The target is the Tat pathway signal sequence domain protein from Caenispirillum salinarum.

Target sequence: MRCKHLLAPVALCGALGVCLPAQAEEPARPVTVELNKLETAGGDCRVTWVLNNASSHDYDRLKLDIVAFDANGVVAKRLGAEMGPLPAEATRVKLFDLAGLTCQGISRLLLNGVLTCETGADAGADACATVPGTASRAAVPFIQ

Starting minibinder: EEIYTLNFGGVELKLSKEILREIRNASSIYIDKDGNYYIEPEPLYNALKKEFPGIDKEKLKEDIKNDPKLKQKFIKLLTQ

Structure prediction before any mutation:
């Protein structure tokens, strides 16, 4: 009397095989900021940032709130770092000096937030809704 | 104390290490895929006028566009 249960689960498995197109369509954080290098420059620590904008939006301004911690984990410096302009689908390299800090005196950098985000005129509200992703190739972490 | 002097934006700039750091950090200096440096005029003007209030924005833009030796010298000061 019972029909086999095979038909319904197999048919739904076929429908479930339709993976959401979002699996590579749009990254969760389309802008990434990589701490690429730290080098001593005349008593300062020069930071090389590599910025990647994987979105279709131009950023005219992207000012980040950056915090540096000393070797004891105490806040040593907090500054606004302007990363823009950053065109759509571009990679840029930006140099930035942390005044009065040696690179050896830094235990980590923190992206504390975004101070200013400005996009082109009709860019969607979502262009500034997410904080950039962070990564580090340097000796110290770059965290959020 | 090391002071660098150049005429830029219609003003004689006298640039200490400290002023160069402030300008470098406030400016938008980029390196393209070919290794060429670019500097955005508007952020640069805004940084320079704090130390050199007589600086002329339009002359600065002209200097960046039309005097590649001056631009290159200035960028070297900011990136050394």
């Amino acid at each position: 009397m019972r029909c086999k249960h095979l038909l319904a689960p197999v048919a739904l498995c076929g429908a479930l095989g339709v993976c959401l197109p979002a699996q590579a369509e749009e990254p969760a954080r389309p802008v990434t900021v990589e701490l690429n290098k730290l080098e001593t420059a005349g008593g300062d620590c020069r930071v090389t940032w590599v910025l990647n904008n994987a979105s279709s939006h131009d950023y005219d301004r992207l000012k980040l709130d950056i915090v540096a911690f000393d070797a004891n984990g105490v806040v040593a410096k907090r500054l606004g770092a302007e990363m823009g302009p950053l065109p759509a689908e571009a990679t840029r390299v930006k140099l930035f000096d942390l005044a009065g800090l040696t690179c050896q005196g830094i235990s980590r950098l923190l992206l504390n937030g975004v101070l200013t985000c400005e996009t082109g005129a009709d860019a969607g509200a979502d262009a500034c809704a997410t904080v950039p992703g962070t990564a580090s190739r340097a000796a110290v972490p770059f965290i959020q | 104390e090391e002071i660098y002097t150049l005429n830029f934006g219609g003003v004689e700039l006298k640039l200490s290490k400290e002023i160069l750091r402030e300008i470098r950090n406030a400016s938008s200096i980029y390196i393209d895929k070919d290794g060429n440096y670019y500097i955005e005029p508007e952020p640069l003007y805004n940084a320079l006028k704090k130390e050199f209030p007589g600086i002329d924005k339009e002359k600065l833009k002209e200097d960046i566009k039309n005097d590649p030796k001056l631009k290159q010298k200035f960028i070297k000061l900011l990136t050394q």

All structures and outcomes here are computed predictions, not laboratory measurements.

## Variant 1

Problem: Should I expect the binder substitutions R21->E, S27->I and I31->L to change predicted binding?

Solution: Yes, for the worse. The first helix gets a charge reversal at 21 and a hydrophobic side chain at 27, while 31, in the third strand, changes shape. Neither this variant nor the starting design docks reliably, so contacts cannot explain the decline.

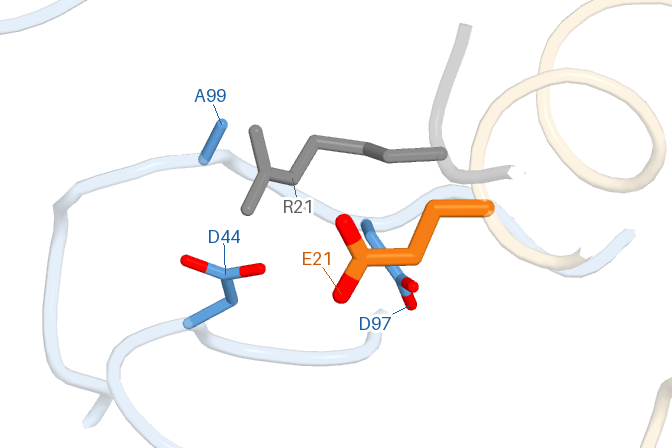
R21->E is shown near target D44, D97 and A99, with the old side chain gray, the new one orange and target residues blue. Each close-up shows one of several predicted models, with close polar atoms joined by dashes; the text follows the consensus of the predictions, so the two can differ.

## Variant 2

Problem: Are R21->F, N25->R and Y30->W bad news for predicted binding?

Solution: Yes, they are bad news. The first helix gains an aromatic ring and has a positive charge moved along it, and the third strand gets a larger ring. Placement on the target remains uncertain, as does the cause.

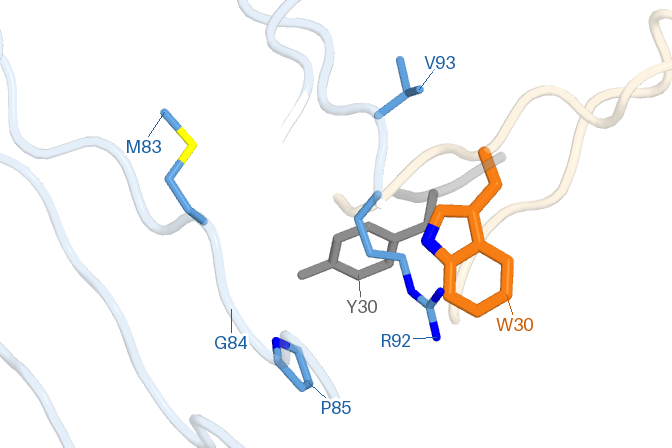
Y30->W is shown near target G84, P85 and R92.

## Variant 3

Problem: Compared with the starting design, do K17->Y, N25->K and E40->K improve predicted binding?

Solution: No, it declines. These substitutions relocate a lysine on the first helix and reverse a loop charge, with no dependable complex to interpret.

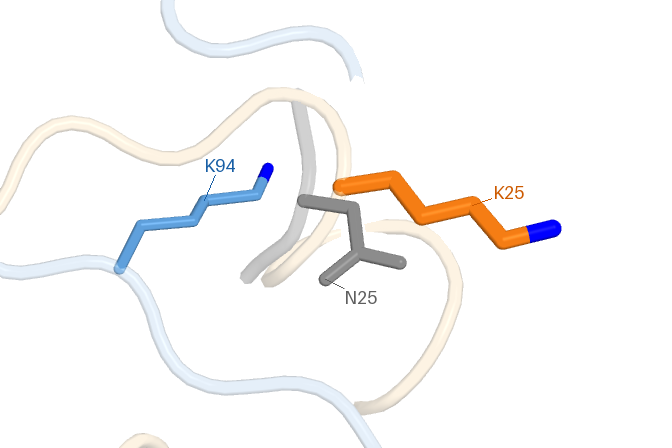
N25->K is shown near target K94, with the earlier binder overlaid on the new pose.

## Variant 4

Problem: Are R21->A, Y30->F and E40->K a help, a hindrance or neither for modelled binding?

Solution: A hindrance. The binder loses a helix charge and a strand hydroxyl, and loop position 40 turns positive. Its docking is still too uncertain to suggest why.

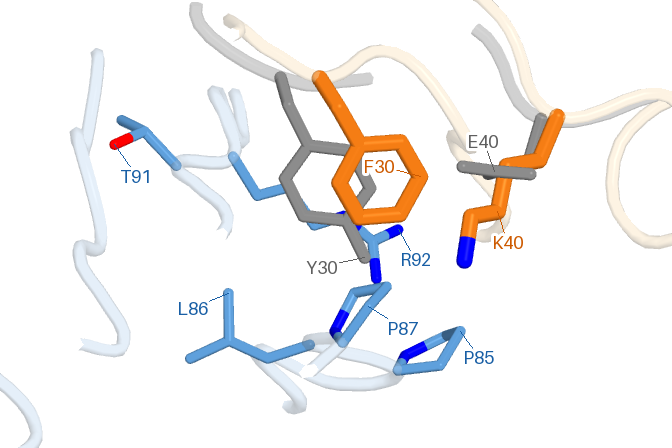
Y30->F and E40->K are shown near target P85, T91 and R92, with the earlier binder overlaid on the new pose.

## Variant 5

Problem: Is the variant with R21->H, S28->T and L78->G a gain or a loss for predicted binding?

Solution: A loss. Helix residue 21 shortens, loop residue 28 gains a methyl group, and glycine enters the fourth helix. Glycine often destabilizes helices, but no reliable contacts point to a cause.

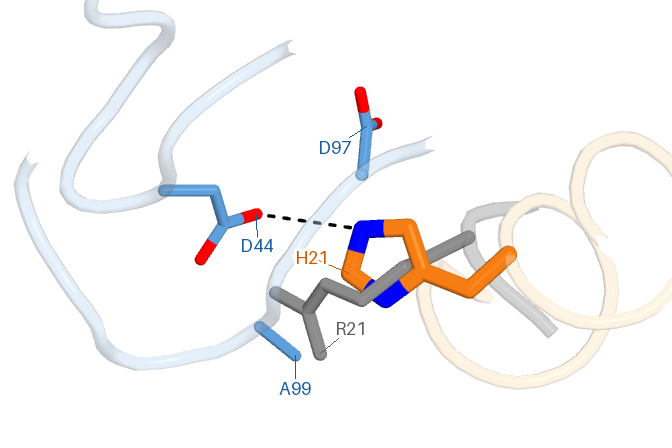
R21->H is shown near target D44, D97 and A99.

## Variant 6

Problem: Should I expect N25->I and S27->K to leave predicted binding intact, or change it?

Solution: Change it, for the worse. A branched hydrophobic residue and a positive charge on the first helix leave the docking unresolved. The starting design remains the best design so far.

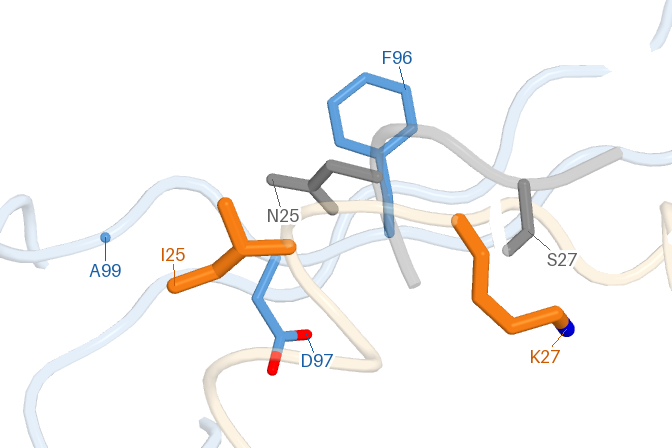
N25->I and S27->K are shown near target F96, D97 and A99.

## Variant 7

Problem: Are E18->K and I29->F bad news for predicted binding?

Solution: No, they are good news, and the binder now takes a credible position on the target. In its third strand, F29 forms a backbone-to-backbone hydrogen bond with target V93 and rests against target V93 and L95. This suggests strand pairing, with the ring covering a hydrophobic patch. Binder K18, on the first helix, makes no lasting contact, but this variant cannot divide the credit. Both substitutions carry forward.

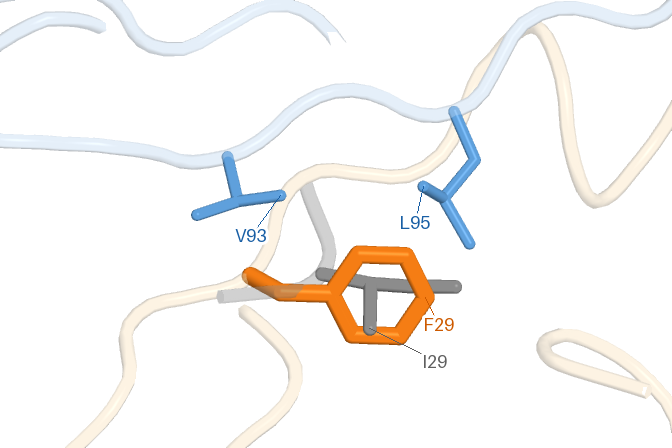
I29->F is shown near target V93 and L95, with the earlier binder overlaid on the new pose.

## Variant 8

Problem: Compared with the best design so far, does N25->F improve predicted binding?

Solution: No, it declines. On the binder's first helix, N25 lies against target F96 and hydrogen bonds to the backbone of target D97. With phenylalanine, reliable docking disappears. The ring may be too bulky for a site so close to the target's strand.

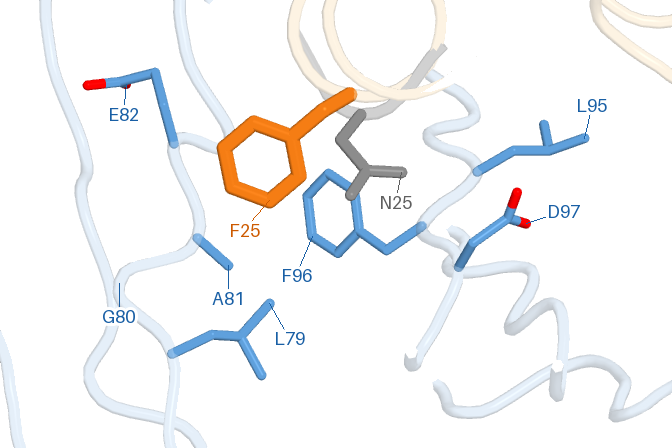
N25->F is shown near target L95, F96 and D97.

## Variant 9

Problem: What is the verdict on Y30->E for modelled binding: a help, a hindrance or neither?

Solution: A hindrance. Y30, in the binder's third strand, leans on target R92, whereas the glutamate variant has no settled placement. Although glutamate could attract arginine, the broad aromatic surface appears to suit this site better.

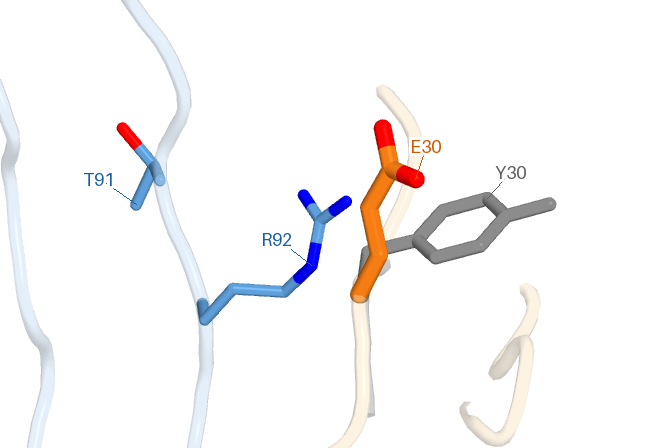
Y30->E is shown near target T91 and R92.

## Variant 10

Problem: Do N25->D and I31->S amount to a gain or a loss for predicted binding?

Solution: A large loss. Binder N25 meets target F96 and D97, and binder I31 sits against target V93; the variant no longer docks convincingly. Aspartate may repel target D97, and serine may leave target V93 uncovered, but the effects cannot be separated.

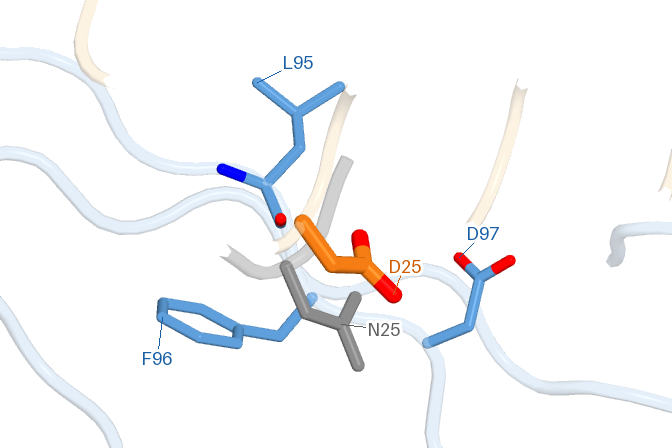
N25->D is shown near target L95, F96 and D97.

## Variant 11

Problem: Should I expect S28->D and Q80->Y to change predicted binding?

Solution: Yes, greatly for the worse. In the binder's loops, S28 nestles against target K94 and the backbone of Q80 hydrogen bonds to target R46. The variant loses its defined placement, despite offering the lysine an opposite charge. The contacts do not reveal which substitution is responsible.

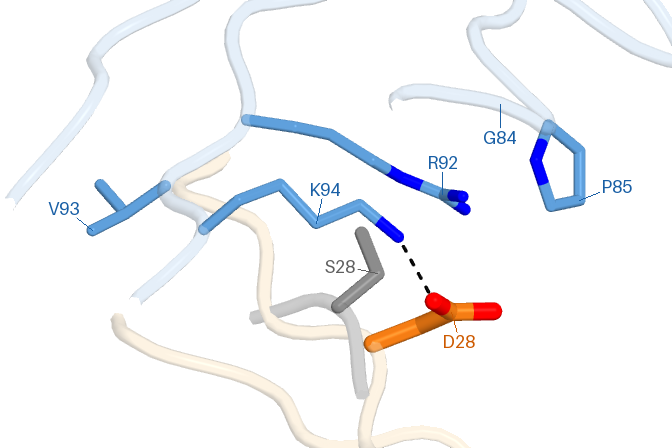
S28->D is shown near target R92, V93 and K94.

## Variant 12

Problem: Is N25->A bad news for predicted binding?

Solution: No, it is very good news. Binder A25 gives up asparagine's hydrogen bond to target D97, stays against target F96, and gains a hydrogen bond from its own backbone to target K94. Alanine is small and favors helices, so it may seat the helix more comfortably. That fits the poorer results with every larger replacement here, although most come with other substitutions. A25 carries forward.

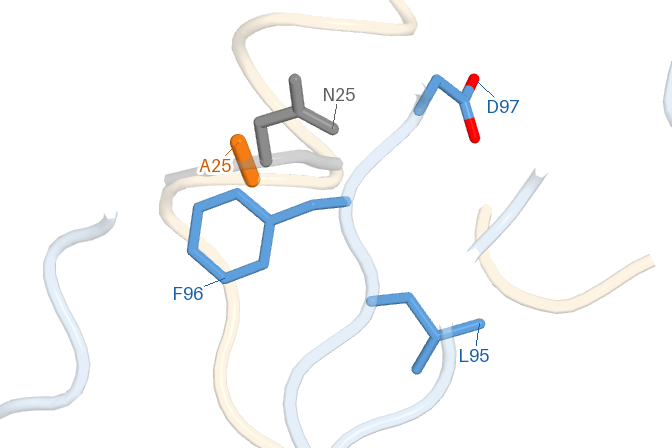
N25->A is shown near target L95, F96 and D97.

## Variant 13

Problem: Compared with the best design so far, does K18->E improve predicted binding?

Solution: No, it declines sharply. This reversal shows that binder K18 matters, though neither side chain holds a contact with the target. Elsewhere, binder A25 loses its hydrogen bond to target K94, binder S28 gains one, and binder P43 meets target P85. Longer-range electrostatics may contribute, but direct contacts offer no explanation.

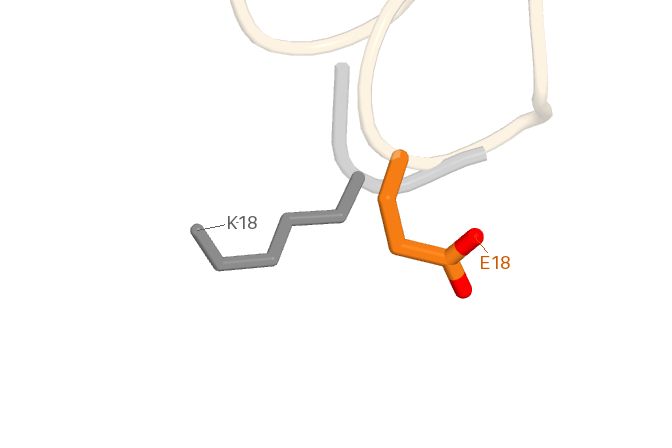
K18->E is shown with no target residue close enough to draw.

## Variant 14

Problem: Are S27->A and S28->G a help, a hindrance or neither for modelled binding?

Solution: A major hindrance. Binder S27, ending the first helix, hydrogen bonds through its backbone to target K94, while S28 in the following loop only grazes target R92, V93 and K94. With both serines replaced, docking becomes unreliable. Glycine may loosen the turn in this sequence, but the cause is unresolved.

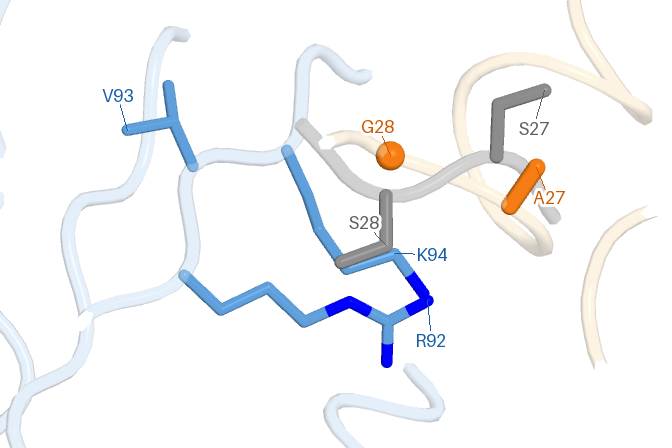
S27->A and S28->G are shown near target R92, V93 and K94.

## Variant 15

Problem: Is the variant with R21->H and A26->M a gain or a loss for predicted binding?

Solution: A large loss. On the binder's first helix, R21 forms a salt bridge with target D44 and lies against target D97 and A99, while A26 just brushes target K94. The variant has no trustworthy placement. Shorter, mostly neutral histidine probably cannot sustain the salt bridge, though methionine may also contribute.

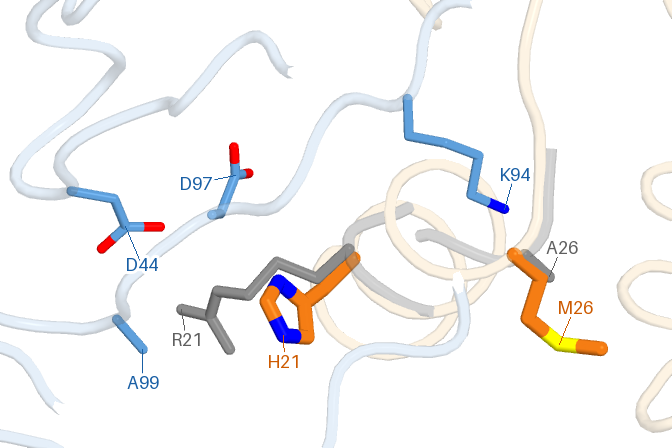
R21->H and A26->M are shown near target D44, K94 and D97, with the variant overlaid on the earlier pose.

## Variant 16

Problem: Should I expect A26->I, S27->A and S28->G to leave predicted binding intact, or change it?

Solution: Change it, for the better. The binder shifts on the target. Its residue 26 trades a light touch on target K94 for one on F96, its A27 keeps the backbone hydrogen bond to target K94, and its G28 skims target K94, L95 and F96.

Binder R24 and F29 gain backbone-to-backbone hydrogen bonds with target D97 and L95, respectively, and F29 replaces R24 against target R46. Binder K17 loses a hydrogen bond to the backbone of target G42, and binder R21 leaves target D97.

Only I26 distinguishes this from variant 14, so it makes the difference alongside A27 and G28. With so little contact of its own, it may act by repositioning the helix and turn for backbone pairing. All three substitutions carry forward.

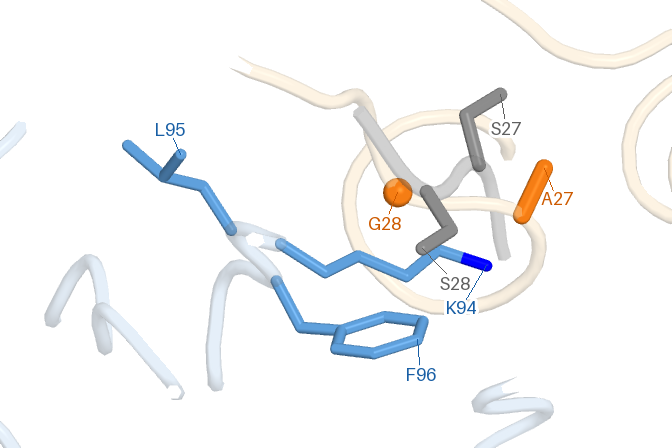
S27->A and S28->G are shown near target K94, L95 and F96, with the earlier binder overlaid on the new pose.

## Variant 17

Problem: Are A27->W and G28->W bad news for predicted binding?

Solution: Yes, very bad news. Binder A27 hydrogen bonds through its backbone to target K94, and binder G28 passes lightly over the same target strand. With tryptophans, no convincing complex emerges, plausibly because their bulk blocks this close approach or distorts the turn.

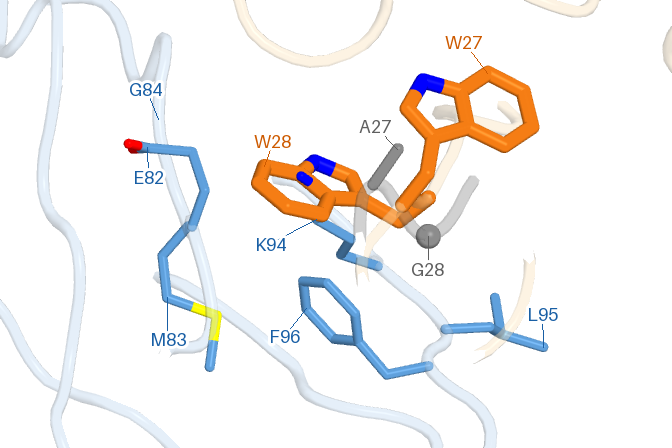
A27->W and G28->W are shown near target E82, K94 and F96, with the variant overlaid on the earlier pose.

## What the target wants

Variant 16 is the best overall, with a confidently modelled interface and far better predicted binding than the start. It carries E18->K, N25->A, A26->I, S27->A, S28->G and I29->F.

Final sequence: EEIYTLNFGGVELKLSKKILREIRAIAGFYIDKDGNYYIEPEPLYNALKKEFPGIDKEKLKEDIKNDPKLKQKFIKLLTQ

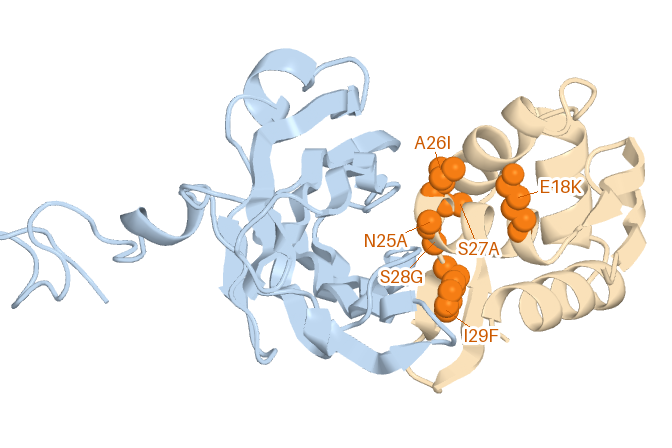
The whole final complex is shown with the target pale blue, the binder pale orange and side chains that differ from the start as orange spheres.

The predictions favor a binder that pairs its backbone with the target strand from V93 to D97, using binder positions 24, 29 and 31. An aromatic residue at 29 and a hydrophobic one at 31 cover target L95 and V93. Between them, binder Y30 rests on target R92 and K94 and hydrogen bonds to K94 and the backbone of target G84. Around this core, binder R21, R24 and E40 form salt bridges with target D44, D97 and R92, respectively, although R24 also lies near the like-charged target R46. Binder P43 sits against target E82 and P85.

On the binder, the predictions also favor lysine over glutamate at 18, alanine at 25, and small A27 and G28 when I26 accompanies them. They disfavor a bulky ring at 25, glutamate at 30 and paired tryptophans at 27 and 28. Replacing R21 or I31 also looks risky, though that evidence comes only from combined substitutions.